Side-chain swaps in an antibody Fv designed against acylphosphatase

Target, a bacterial acylphosphatase: MGAHDGPDEEVAVDGTAAGAGAGGGAGGGVVRRRVVASGLVQGVGFRWSTAREAERLALAGWVRNRPDGSVEASIEGDGRAVQQMLAWLRTGPPGARVDDLRVEDDEEQGVTGFVVQG

Starting Fv, numbered sequentially along each chain: VH: EVQLLESGGGLVQPGGSLRLSCAASGFTFSDYYMSWVRQAPGKGLEWVSSISFLGRFTYYADSVKGRFTISRDNSKNTLYLQMNSLRAEDTAVYYCARLDFGSDDGALGLDVWGQGTTVTVSS VL: QAVLTQPASLSASPGASASLTCTLRSGISVGSNNIYWYQQKPGSPPQYLLRYYSDSNKQQGSGVPSRFSGSKDASANAGILLISGLQSEDEADYYCMILQGNRYVFGGGTKLTVL

Every effect reported here rests on a computed assessment of a predicted interface, so neither structures nor outcomes were measured.

(1) The first candidate carried heavy-chain L54S + R56S. Both original residues lay against target E55 and hydrogen-bonded to it, and the arginine also reached target A58. With these swaps, the modelled complex seemed more loosely bound, and the starting design remained the parent. The candidate could not be placed reliably, so lost packing from the shorter serines was only a possible explanation.

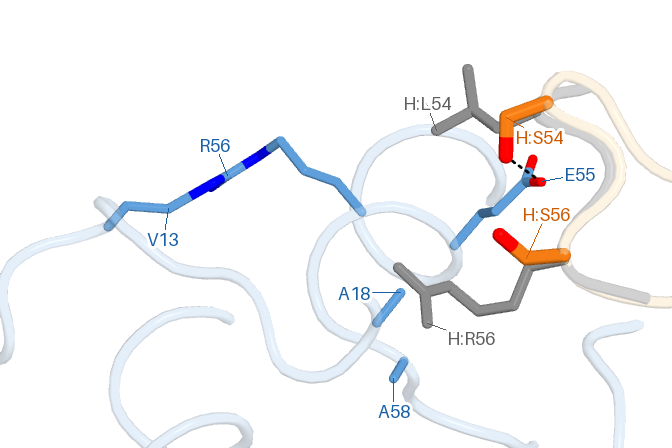
Heavy-chain L54S + R56S, with old side chains in gray, new ones in orange, and target residues including E55, R56 and A58 in blue. Here and below, any dashes link polar atoms that lie close in one sampled model; the text goes by what most predictions agree on, which may be fewer bonds.

(2) Heavy-chain F57W + L108N replaced a phenylalanine resting on target E55 and G113 and a leucine with no lasting contact. Predicted binding showed a gain over the parent, and both swaps were kept. In a shifted pose, the tryptophan retained those contacts and added target P7, E10 and F114, while the asparagine found no partner. The larger ring plausibly covered more surface, although neither swap was tested alone.

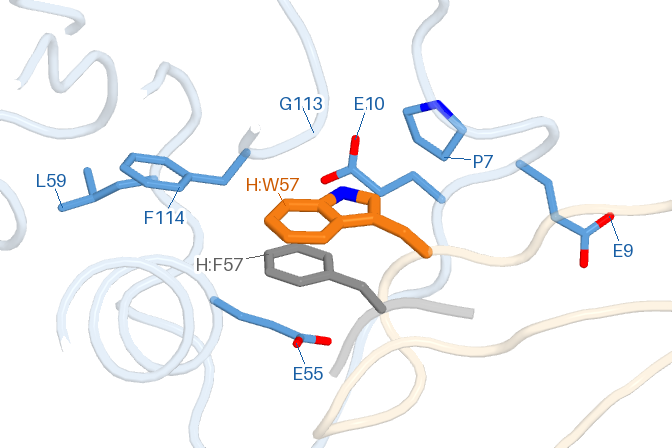
Heavy-chain F57W with target P7, E10, E55, G113 and F114.

(3) In light-chain N33Y + R103Y, the original asparagine had no stable contact, and the arginine formed a salt bridge with target D8. The pair was expected to strengthen the complex, and this candidate became the parent. The pose moved, but light-chain Y33 remained unengaged and Y103 only grazed target T16. These contacts did not explain the gain.

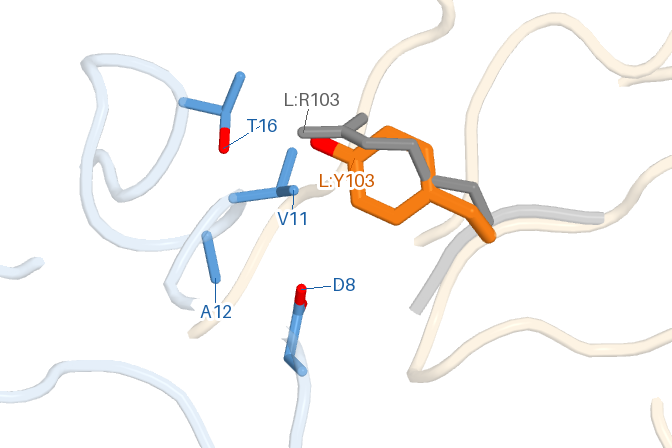
Light-chain R103Y with target D8, V11, A12 and T16, the old binder superimposed on the new pose.

(4) Heavy-chain L54Y changed a leucine that sat against target E55 and R56, its backbone hydrogen-bonded to E55. The resulting sequence was predicted to bind more tightly and was carried forward. The tyrosine preserved these interactions and added packing and a hydrogen bond with target R52. As the pose adjusted, light-chain S32 bonded to target G6, and light-chain Y33 met target D5 and G6. A ring with a polar tip probably suited this charged helix better than leucine did.

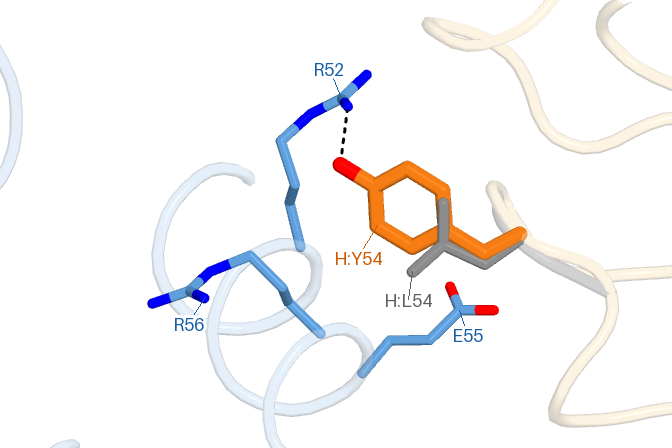
Heavy-chain L54Y with target R52, E55 and R56.

(5) Heavy-chain D105R reversed the charge of a residue in marginal contact with target R47. With this swap, the modelled complex seemed about as tightly bound, and the parent was retained. The arginine likewise only brushed R47, and light-chain S32 lost its backbone bond to target G6. The side chain was apparently too peripheral for its charge to matter much.

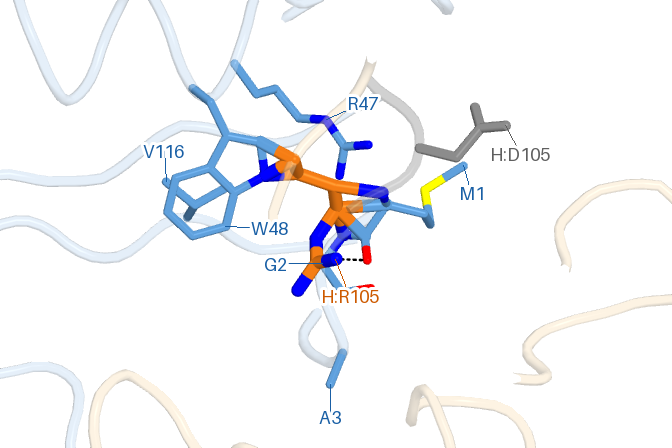
Heavy-chain D105R with target R47, W48 and V116, the old binder superimposed on the new pose.

(6) Heavy-chain Y54L + D105R combined that charge reversal near target R47 with removal of the tyrosine spanning target R52, E55 and R56. Computed binding showed a loss relative to the parent, and the pair was dropped. The leucine kept E55 and R56 but not R52, while the arginine skimmed target V11 and R47. Because D105R alone had been neutral, the loss probably came from giving up the tyrosine and its hold on R52.

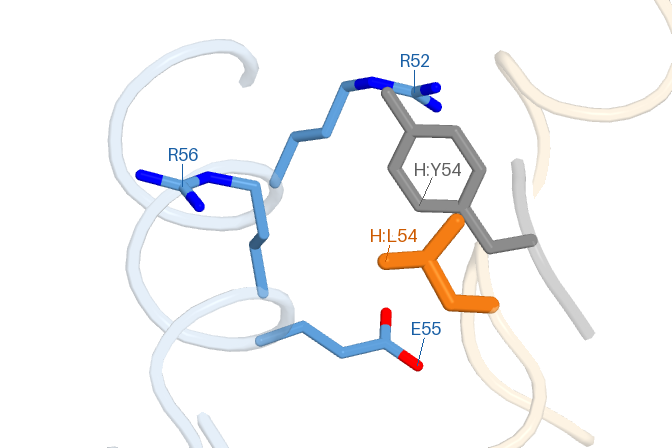
Heavy-chain Y54L with target R52, E55 and R56.

(7) Heavy-chain Y54R + light-chain N102Y replaced the same helix-facing tyrosine and an asparagine touching target M1. The swaps were expected to weaken the complex greatly and were not kept. The arginine lacked the contact with target R52, while the new light-chain tyrosine lay against target F114 and V115 and bonded to the backbones of F114 and V116. Positive charge beside target R52 and R56 may have been unfavorable, but either swap could have been responsible.

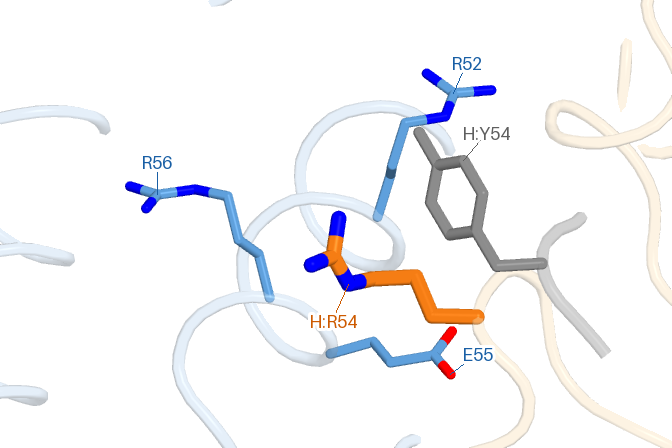
Heavy-chain Y54R with target R52, E55 and R56.

(8) Light-chain N102Q lengthened the residue touching target M1 by one methylene group. This sequence was predicted to bind more loosely, so the parent stood. The glutamine bonded to the target F114 backbone and contacted V115, but heavy-chain W57 left target A60, and backbone hydrogen bonds to target R47 and G6 disappeared. Accommodating the longer side chain may have displaced the binder elsewhere.

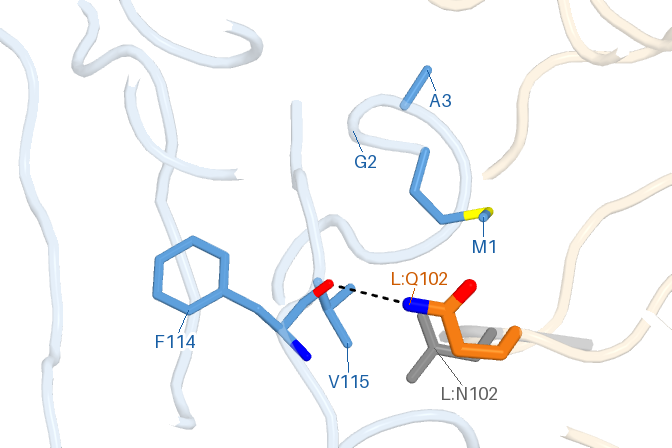
Light-chain N102Q with target M1, F114 and V115.

(9) Heavy-chain A107G trimmed a CDR-H3 residue with no persistent target contact. Predicted binding was roughly at parity with the parent, which was retained. The glycine was also unengaged, but heavy-chain S103 gained a backbone bond to target V44, and heavy-chain D105 a salt bridge to target R47. Backbone bonds to target R47 and G6 were lost, so the changes may have cancelled out.

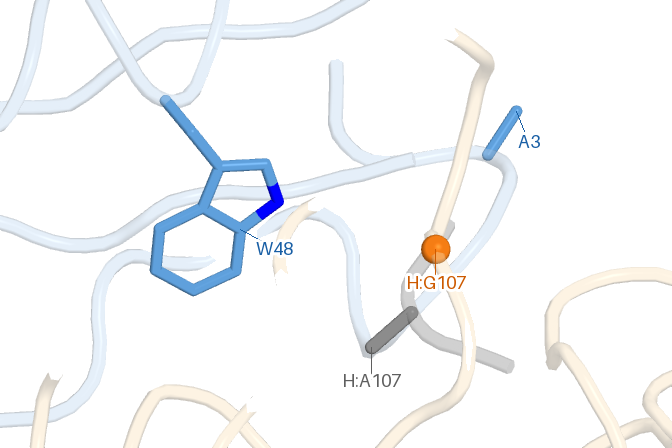
Heavy-chain A107G with target A3 and W48.

(10) Light-chain Y33N reverted a tyrosine that now rested on target D5 and G6. With the reversion, the modelled complex seemed about as tightly bound, and the parent kept its tyrosine. The asparagine made no lasting contact, while heavy-chain residues 57 to 59 picked up contacts with target P7 and D8. This suggested that some contacts along the target's probably flexible N-terminal segment were interchangeable.

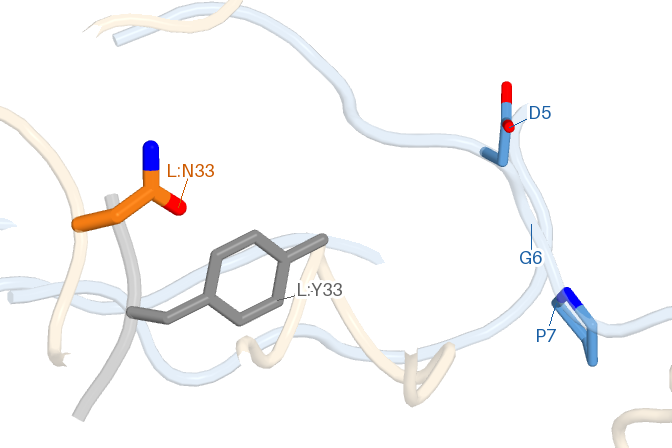
Light-chain Y33N with target D5, G6 and P7.

(11) Light-chain L99S + N102D altered residues touching target D5 and M1, respectively. Computed binding showed a large loss relative to the parent, and both swaps were discarded. The serine had no stable partner, the aspartate scarcely reached target F114 and V115, and heavy-chain W57 lost target A60 and T112. Reduced packing or the added negative charge could have contributed, but the two were not separated.

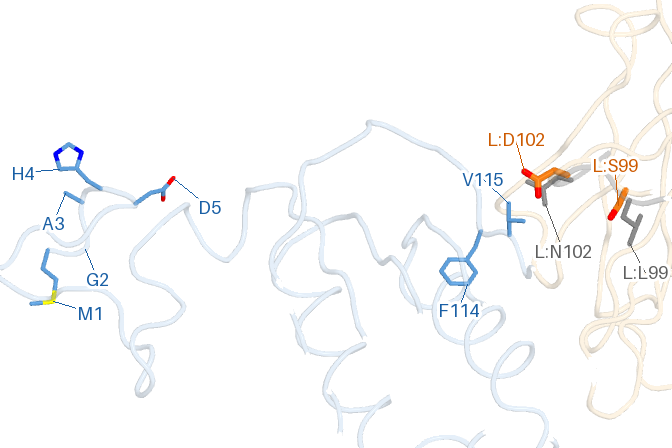
Light-chain L99S + N102D with target M1, D5, F114 and V115.

(12) Heavy-chain W57F + light-chain N34D replaced a tryptophan covering target E55, A60, T112 and G113 and an asparagine hydrogen-bonded to target D5. The pair was expected to weaken the complex substantially and was set aside. The phenylalanine exchanged target A60 for F114, and the aspartate no longer held D5. Repulsion between the two aspartates was a plausible cause, as was the smaller ring.

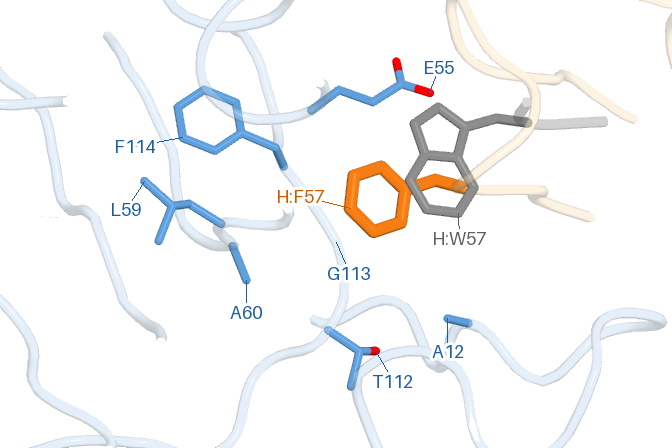
Heavy-chain W57F with target E55, A60, T112, G113 and F114.

(13) Heavy-chain Y59P + light-chain N34D changed residues hydrogen-bonded to the target F114 backbone and to target D5, respectively. This sequence was predicted to bind far more loosely, leaving the parent in place. The proline made no sustained contact, the aspartate only grazed target G118, and heavy-chain W57 slipped off target A60 and T112. Proline could not supply the tyrosine's hydrogen bond and may have distorted CDR-H2, although N34D was again a possible cause.

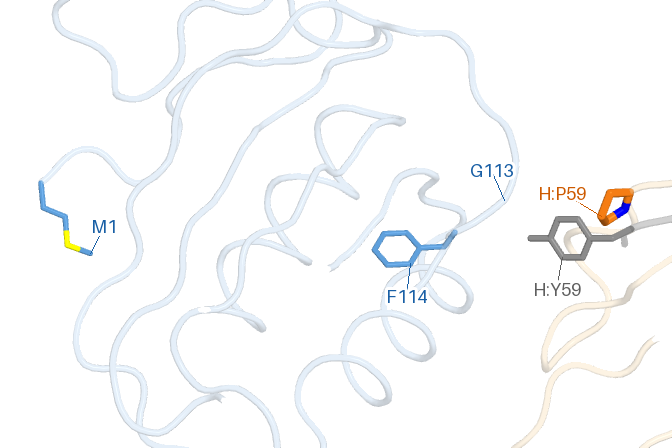
Heavy-chain Y59P with target M1, G113 and F114.

(14) Heavy-chain Y59Q + light-chain N102I replaced the tyrosine bonded to target F114 and the asparagine beside target M1. With these swaps, the modelled complex seemed much more loosely bound, and neither was adopted. Both new residues contacted target D14, the isoleucine also met target A12, and heavy-chain W57 again lost target A60 and T112. The new contacts apparently did not compensate for those lost around F114, though neither swap could be singled out.

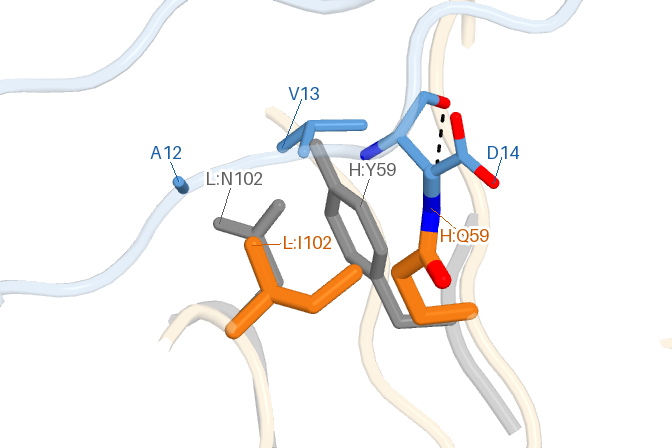
Heavy-chain Y59Q + light-chain N102I with target A12, V13 and D14, the old binder superimposed on the new pose.

(15) Heavy-chain L99K + G106S changed CDR-H3 residues in faint contact with target M1 and R47, respectively. Predicted binding showed a gain over the parent, and both swaps were kept. The lysine had no consistent partner, and the serine still only brushed R47. The pose shifted, but the direct contacts did not account for the gain.

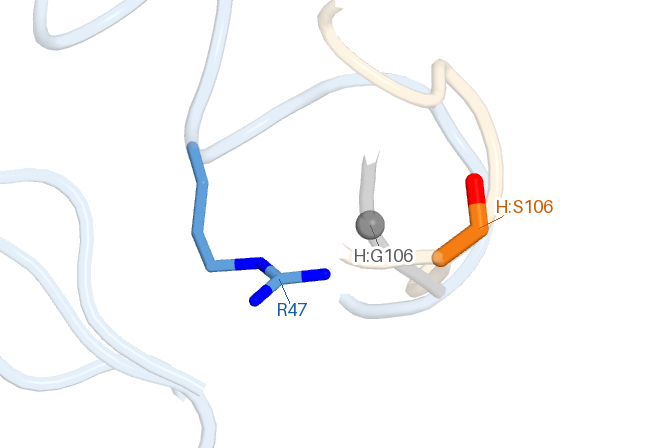
Heavy-chain G106S with target R47.

Candidate 15 was the best design overall, with a confidently modelled interface and far better predicted binding than the start. It carried heavy-chain L54Y + F57W + L99K + G106S + L108N and light-chain N33Y + R103Y.

Final Fv: VH: EVQLLESGGGLVQPGGSLRLSCAASGFTFSDYYMSWVRQAPGKGLEWVSSISFYGRWTYYADSVKGRFTISRDNSKNTLYLQMNSLRAEDTAVYYCARKDFGSDDSANGLDVWGQGTTVTVSS VL: QAVLTQPASLSASPGASASLTCTLRSGISVGSYNIYWYQQKPGSPPQYLLRYYSDSNKQQGSGVPSRFSGSKDASANAGILLISGLQSEDEADYYCMILQGNYYVFGGGTKLTVL

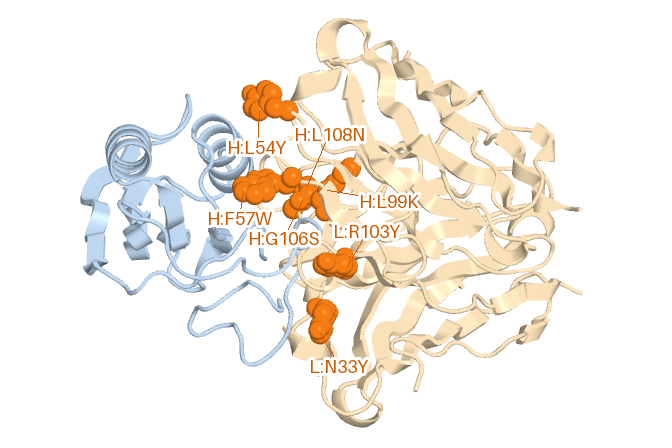
The final complex, with the target in pale blue, the binder in pale orange and side chains differing from the start as orange spheres.

The predictions favored an interface centered on heavy-chain CDR-H2, where S52 and the backbone of residues 53 to 56 hydrogen-bonded to target E55. Aromatic heavy-chain residues surrounded this anchor: F53 lay on target A51 and R52, Y54 bonded to target R52, W57 covered target A60, T112 and G113, and Y59 bonded to the target F114 backbone. Heavy-chain D31 and F101, never varied, flanked target W48, with the aspartate also pairing with target R52.

The best-supported preferences were tyrosine at heavy-chain 54 and the short, neutral asparagine at light-chain 102, which ultimately also bonded to the target F114 backbone. The other retained swaps gave their predicted gains only in pairs. On similarly paired evidence, the predictions disfavored serines at heavy-chain 54 and 56, arginine at heavy-chain 54, a smaller ring at heavy-chain 57, loss of heavy-chain Y59, serine at light-chain 99 and aspartate at light-chain 34 or 102. Extra contacts with the target's N-terminal segment were an unreliable guide to predicted binding.